User: What is the target, and where does the binder sit on it?

Target: MSKFDIEKFDGKISFSIWRVQMRVVLIQSRLKKVLDGKSKKPTSMTDDQWDELDEKTLSSIQLCLSNEVLLEVANKETVAALWLKLETLYMT

Starting nanobody: QVQLQESGGGLVQAGGSLRVSCAASGRTSVLLVTAWFRQAPGKEREFLAAMKRNGRTHYGDSVRGRFTISRDYAKNSVDLQLDGLRPEDTAVYYCAASLINLLEFLVEYFHYWGQGTQVTVSS

The two are predicted to dock like this:
């Protein structure tokens, strides 16, 4: 999984702007569906393939978060759970 | 607010075995990866093994089936069994933990570190 080239979200910059940037990167990488959770898994993909894709995407997104933000969204093990928590905490 | 403490190091003869343990305390629910590294004098820290929260394990090339990582959920510890020890295994062994569900186990991705436990293997 390659590292995404966007500014880290530190809880101090605009989440709404960072959110748009991250979504653009995920669309370009054909990973946007992972944000929506397993209900959006293509029928041609096995559960194991989805879990591997989700894990790779999760790691990449987490690398774009500051340590302080990581602590606020701690222990989320899917992209969908992480994303929901970020939106809950930072979307006004 | 996470503290890591290693134990179990010591002096052992070549061919021997040791078990090192990493006890975690504090807000341990935030940790997604716990790993073992080592550092010999004058060398950089070397990745040995990692345990993810979901139970998956990963090993560095240097272990080659000699080291085994395991978890004790009751004690909230992650242990490394060191078998077939050689003098070149002499090093300080460090426990580390990360807030990220890592795919690469580079030193800079680990947020918490223990003080280390010395392992010395005599010839």
């Amino acid at each position: 999984m390659s590292k995404f080239d966007i500014e880290k979200f530190d809880g101090k910059i605009s989440f709404s702007i960072w959110r748009v940037q991250m979504r653009v990167v995920l669309i370009q990488s054909r990973l946007k569906k992972v944000l929506d959770g397993k209900s959006k898994k293509p029928t041609s993909m096995t559960d194991d393939q989805w879990d591997e894709l989700d894990e790779k995407t999760l790691s990449s997104i987490q690398l774009c978060l500051s340590n302080e933000v990581l602590l606020e969204v701690a222990n989320k093990e899917t992209v969908a759970a992480l994303w929901l928590k970020l939106e809950t905490l930072y979307m006004t | 607010q996470v503290q890591l403490q290693e134990s179990g190091g010591g002096l052992v003869q070549a061919g021997g075995s040791l078990r090192v343990s990493c006890a975690a305390s504090g807000r341990t629910s935030v940790l997604l990866v716990t790993a073992w590294f080592r550092q010999a004098p004058g060398k950089e820290r070397e990745f040995l093994a990692a345990m993810k929260r979901n139970g998956r394990t990963h090993y560095g090339d240097s272990v080659r089936g000699r080291f085994t990582i395991s978890r004790d959920y009751a004690k909230n510890s992650v242990d490394l069994q060191l078998d077939g020890l050689r003098p070149e295994d002499t090093a300080v062994y460090y426990c580390a933990a990360s807030l990220i569900n890592l795919l690469e186990f580079l030193v800079e991705y680990f947020h918490y570190w223990g003080q280390g436990t010395q392992v010395t293997v005599s010839s």

Reply: The target is a putative RNA-directed DNA polymerase from the 50 kb inversion clade, possibly just one domain of it. The site is mostly helical, running from Glu55 to Leu71, with loop residues Met1 and Ala74 to Glu77 alongside. Numbering is sequential along each chain, not an antibody scheme. All structures and effects are computed rather than measured. Each variant is compared with the parent, the best design so far.

User: The binder's Leu102, in CDR3, only grazes the target's Ser59. Is L102A predicted to be neutral for binding?

Reply: No, it's predicted to be detrimental, so leucine stays. Alanine grazes Ser59 too, which leaves the loss unexplained by the contacts.

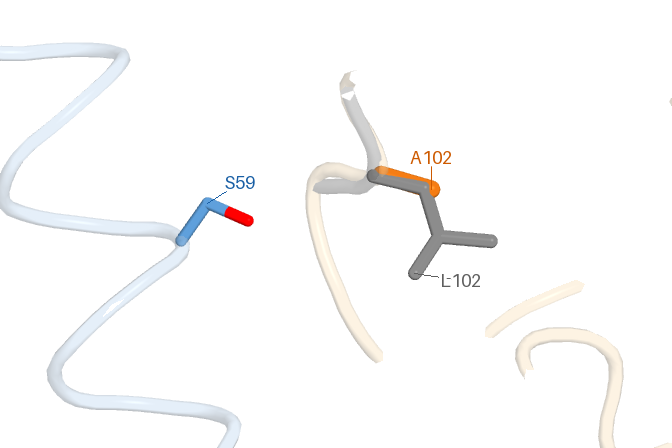
L102A beside the target's Ser59, with the old side chain gray, the new one orange and target residues blue. Each close-up shows one of several predicted models, with close polar atoms joined by dashes; the text follows the consensus of the predictions, so the two can differ.

User: The binder's Lys52, in CDR2, forms a salt bridge with the target's Glu55. Does K52R improve predicted binding?

Reply: No, it makes predicted binding worse and is dropped. Arginine keeps the positive charge but hardly reaches Glu55. Its longer, broader side chain probably cannot adopt the geometry that lysine does.

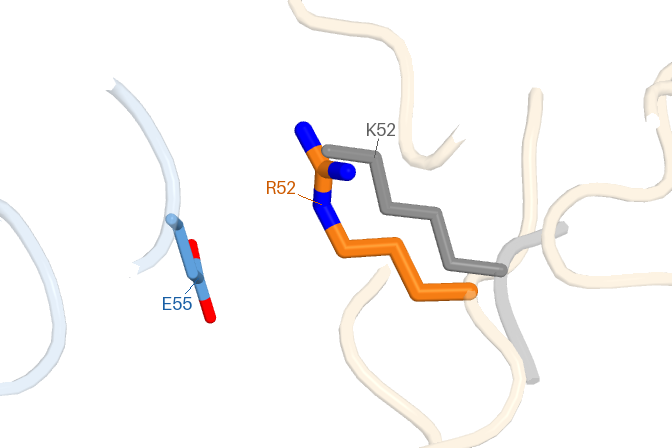
K52R with the target's Glu55.

User: In CDR3, the backbone of the binder's Asn101 hydrogen-bonds to the target's Ser59 and Gln62. Does N101L make a weaker binder in the model?

Reply: Not weaker, just about equivalent in the model, so the parent stands. Leucine keeps both bonds and packs against the target's Glu55 and Leu58. The backbone may matter more here than the side chain.

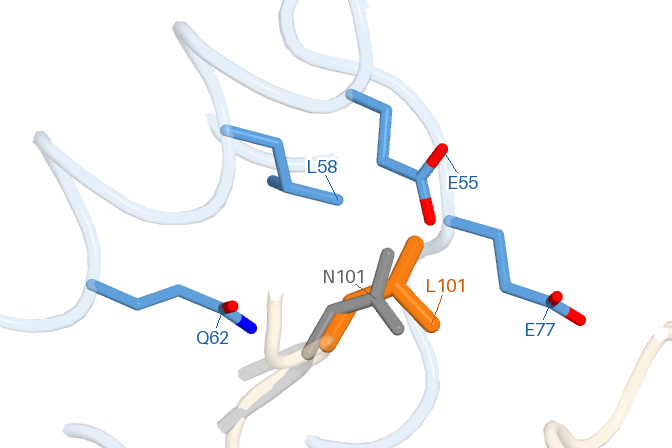
N101L among the target's Glu55, Leu58, Gln62 and Glu77.

User: Back at the binder's Leu102, with its light touch on Ser59, summarise the predicted consequence of L102T.

Reply: Reduced predicted binding, so it is discarded. Threonine still brushes Ser59. Elsewhere, the binder's Arg53 gains packing on the target's Asn75, while the binder's Val30 loses the target's Leu71. Since two smaller residues both fare worse, leucine may support the loop's shape.

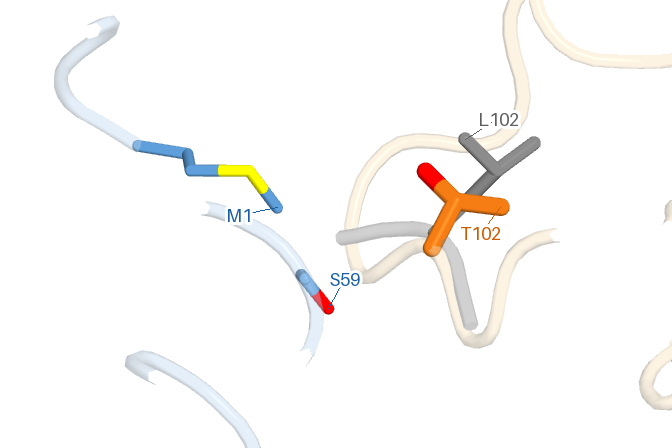
L102T with the target's Met1 and Ser59.

User: The binder's Tyr109, in CDR3, rests on the target's Leu63. Is Y109D expected to bind less or more avidly than the parent?

Reply: Far less avidly, by prediction, and tyrosine stays. Aspartate makes no stable contact with the target. A short, charged side chain is probably a poor substitute for an aromatic ring covering a hydrophobic leucine.

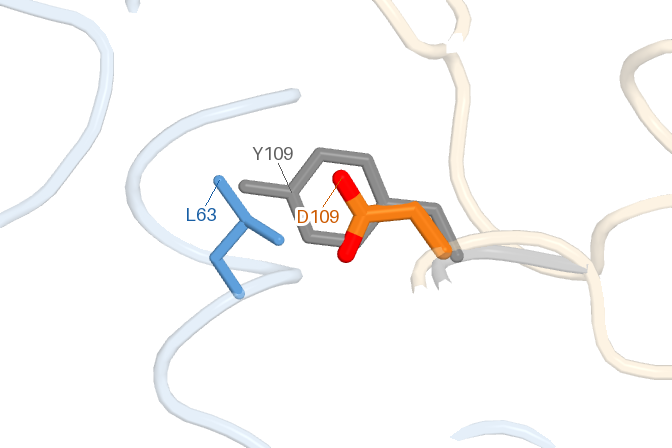
Y109D with the target's Leu63.

User: The binder's Asn54, in CDR2, just brushes the target's Glu77. Assess whether N54S is likely to gain or lose affinity.

Reply: Likely neither; predicted affinity holds and the parent is unchanged. Serine has no lasting target contact, suggesting that the original touch contributes little.

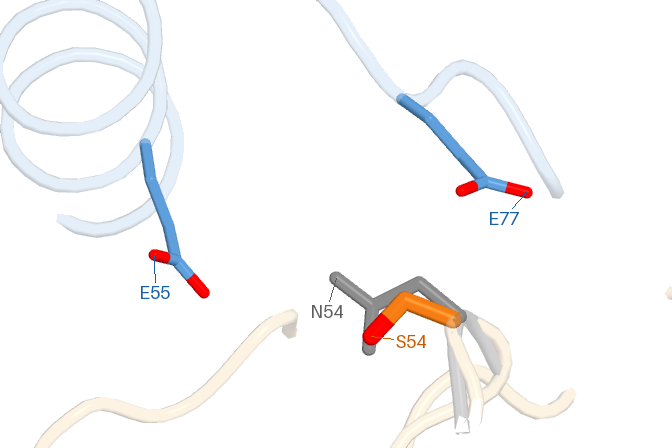
N54S near the target's Glu55 and Glu77.

User: The binder's Asn101 still has its backbone bonds to Ser59 and Gln62. Is N101F a neutral change in the predictions?

Reply: Yes, it's predicted to be neutral, and is not carried forward. Like leucine, phenylalanine preserves those bonds and lies against the target's Glu55 and Leu58. There seems to be room for a ring, but no reward for one.

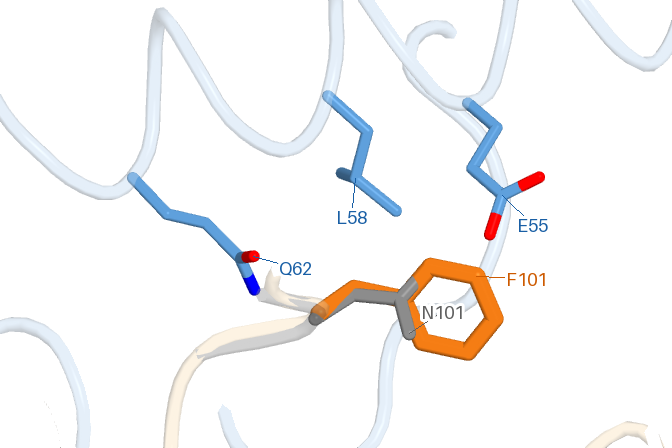
N101F with the target's Glu55, Leu58 and Gln62.

User: The binder's Leu99, in CDR3, nestles against the target's Leu70 and Leu71. Does L99F improve modelled binding?

Reply: No, modelled binding is far worse, so leucine remains. Phenylalanine touches both leucines and also the target's Asn67, so lost contacts are not the explanation. A larger, rigid ring may fit this hydrophobic patch less well.

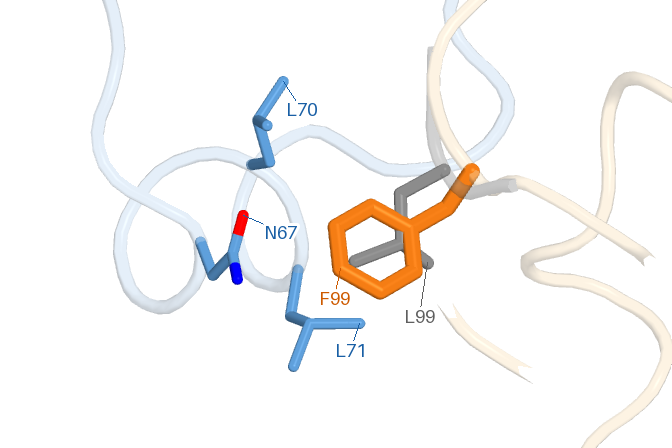
L99F with the target's Asn67, Leu70 and Leu71.

User: Next door, the binder's Ile100 packs against the target's Gln62, Leu63 and Leu70. Is I100L predicted to weaken the binder?

Reply: Yes, it's predicted to be a much weaker binder and is set aside. The variant cannot be placed reliably on the target, so its contacts are unknown. Leucine matches isoleucine in size and is also hydrophobic, which suggests that the position of the branch matters.

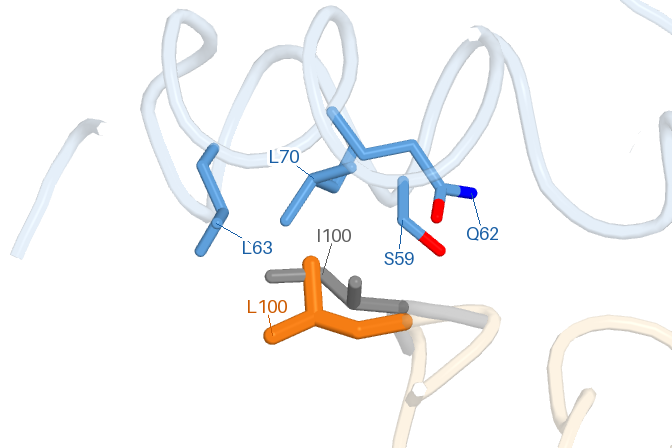
I100L with the target's Ser59, Gln62, Leu63 and Leu70.

User: For that same Ile100, against Gln62, Leu63 and Leu70, summarise the computed consequence of I100S.

Reply: Greatly reduced computed binding, so isoleucine is retained. Again, no trustworthy arrangement of the complex emerges. Small, polar serine offers neither isoleucine's shape nor its hydrophobic surface, and this spot plausibly needs both.

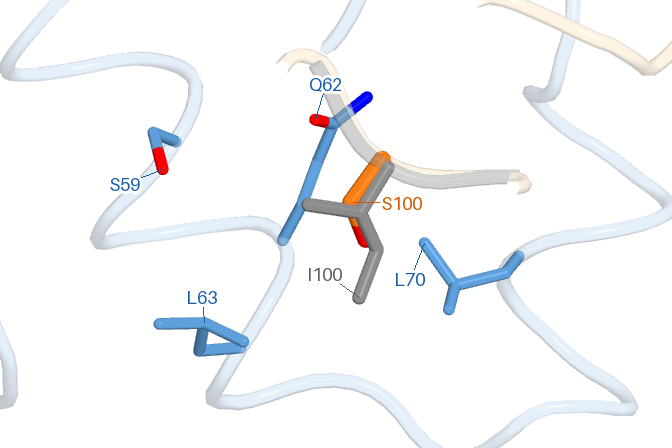
I100S with the target's Ser59, Gln62, Leu63 and Leu70.

User: The binder's Leu103, in CDR3, lies against the target's Glu55, Lys56 and Ser59. Is L103V expected to bind less or more avidly than the parent?

Reply: More avidly, by prediction, and it becomes the parent. Valine touches the same residues, so the contacts alone don't explain the gain. Its shorter, beta-branched side chain may sit more easily against the helix or steady the loop.

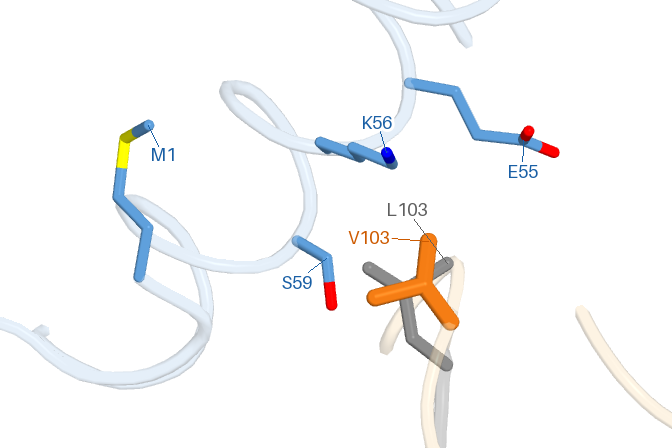
L103V with the target's Met1, Glu55, Lys56 and Ser59.

User: Returning to the binder's Lys52 and its salt bridge with Glu55, assess whether K52H is likely to gain or lose affinity.

Reply: It is predicted to lose affinity, so the parent keeps lysine. Histidine, shorter and mostly uncharged at neutral pH, only skims Glu55. Arginine loses the bridge too, so the position seems to need a positive charge placed as lysine places it.

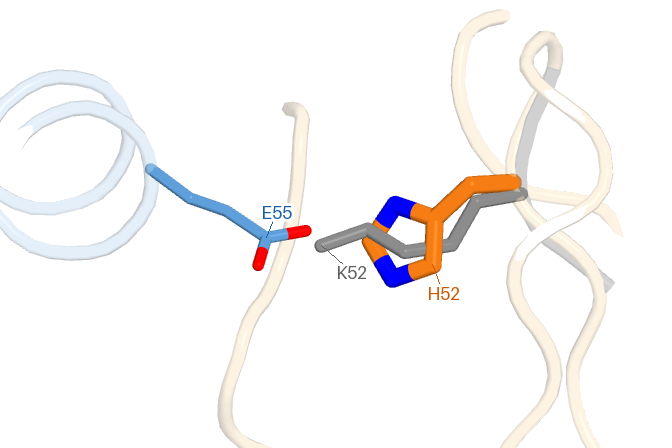
K52H with the target's Glu55.

User: The binder's Leu32, in CDR1, packs against the target's Asn75. Is L32W neutral as far as predicted binding goes?

Reply: No, it's predicted to be beneficial, and it joins L103V in the parent. Tryptophan contacts the target's Leu58, Lys76 and Glu77 instead, its broad ring probably spanning the gap between helix and loop. The binder's Arg53 trades packing on Glu77 for a salt bridge with it, and hydrogen-bonds to the backbone of the target's Ala74. The binder's Leu99 also reaches the target's Asn67, while the binder's Asn101 and Val103 lose packing on Leu58 and Glu55, respectively. The gain may come from this rearrangement as well as the ring itself.

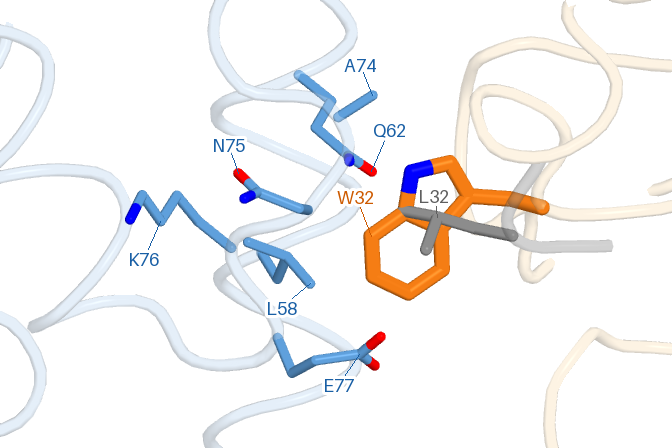
L32W among the target's Leu58, Gln62, Ala74, Asn75, Lys76 and Glu77.

User: In this parent, the binder's Asn101 still bonds to Ser59 and Gln62 through its backbone. Does N101S improve predicted binding?

Reply: No, it's predicted to be roughly neutral, and asparagine stays. Both bonds persist, and the binder's Glu104 gains a salt bridge with the target's Lys3 to no evident benefit. Serine, leucine and phenylalanine are all tolerated, as fits a position that works through its main chain.

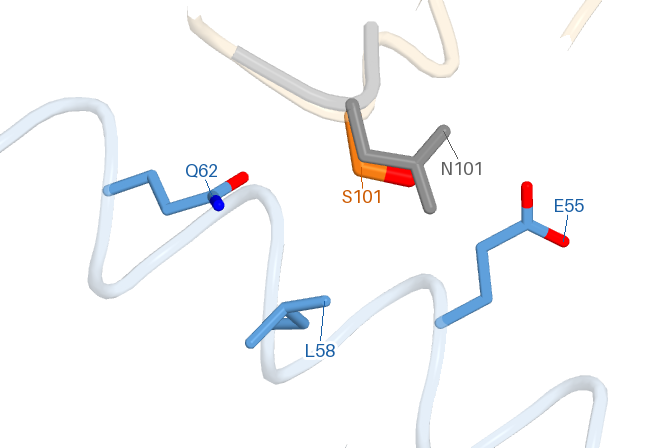
N101S with the target's Glu55, Leu58 and Gln62.

User: The binder's Arg56, in CDR2, also forms a salt bridge with the target's Glu55. Does R56N make a weaker binder in the model?

Reply: Not weaker; modelled binding is about the same, and the parent stands. Asparagine has no persistent target contact, so this bridge appears dispensable, perhaps because the binder's Lys52 already pairs with Glu55.

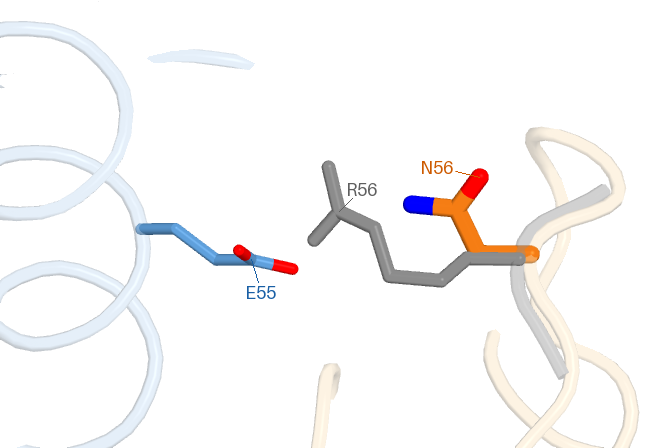
R56N with the target's Glu55.

User: The binder's Leu99 now touches the target's Asn67, Leu70 and Leu71. Summarise the predicted consequence of L99Y.

Reply: Sharply reduced predicted binding, so it is not kept. Tyrosine touches the same residues, and the binder's Trp32 gains a hydrogen bond to the backbone of the target's Ala74. The contacts don't account for the drop, but phenylalanine fares similarly, pointing to a poor fit for aromatic rings.

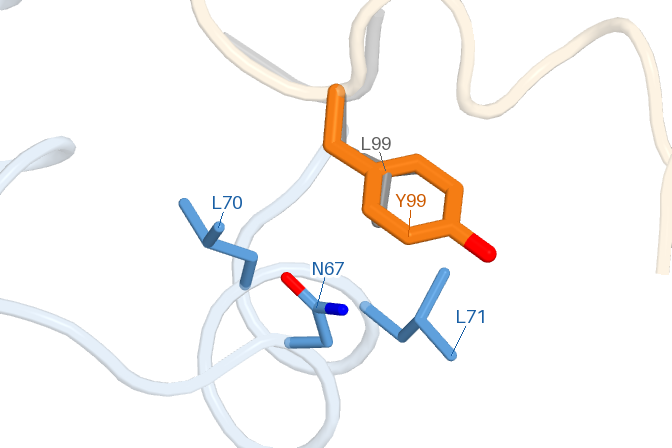
L99Y with the target's Asn67, Leu70 and Leu71.

User: Which design is best overall?

Reply: The one carrying L32W/L103V, which is predicted to bind far better than the starting nanobody and has a confidently modelled interface.

Final sequence: QVQLQESGGGLVQAGGSLRVSCAASGRTSVLWVTAWFRQAPGKEREFLAAMKRNGRTHYGDSVRGRFTISRDYAKNSVDLQLDGLRPEDTAVYYCAASLINLVEFLVEYFHYWGQGTQVTVSS

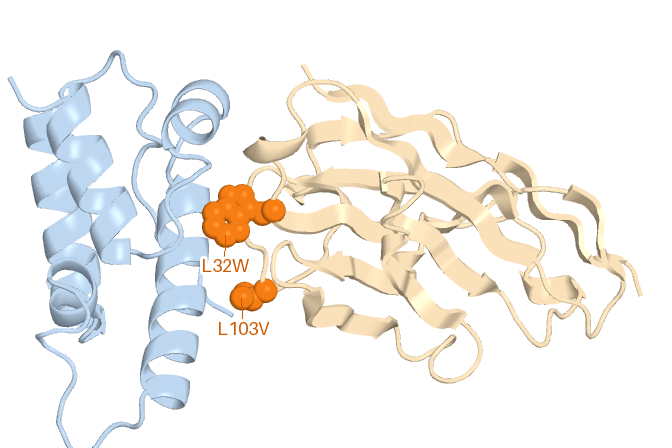
The whole final complex, with the target pale blue, the binder pale orange and the side chains changed by L32W/L103V as orange spheres.

User: What does this target want from a binder?

Reply: The predictions favor closely fitted hydrophobic side chains from CDR3 on the target's Leu63, Leu70 and Leu71: leucine at binder position 99, isoleucine at 100 and tyrosine at 109. Around that core, they favor lysine at 52 to pair with the target's Glu55, tryptophan at 32 between the target's Leu58 and its Lys76 and Glu77, and compact valine at 103 against the target's Lys56. Leucine is preferred at 102 despite its slight contact.

Binder position 101 supplies backbone hydrogen bonds and accepts varied side chains, while 54 and 56 tolerate the smaller polar residues tried. The predictions argue against aromatic rings at 99, leucine or serine at 100, aspartate at 109, alanine or threonine at 102, and arginine or histidine at 52. Shape appears to count for more than added contacts, so even conservative swaps deserve caution in the core.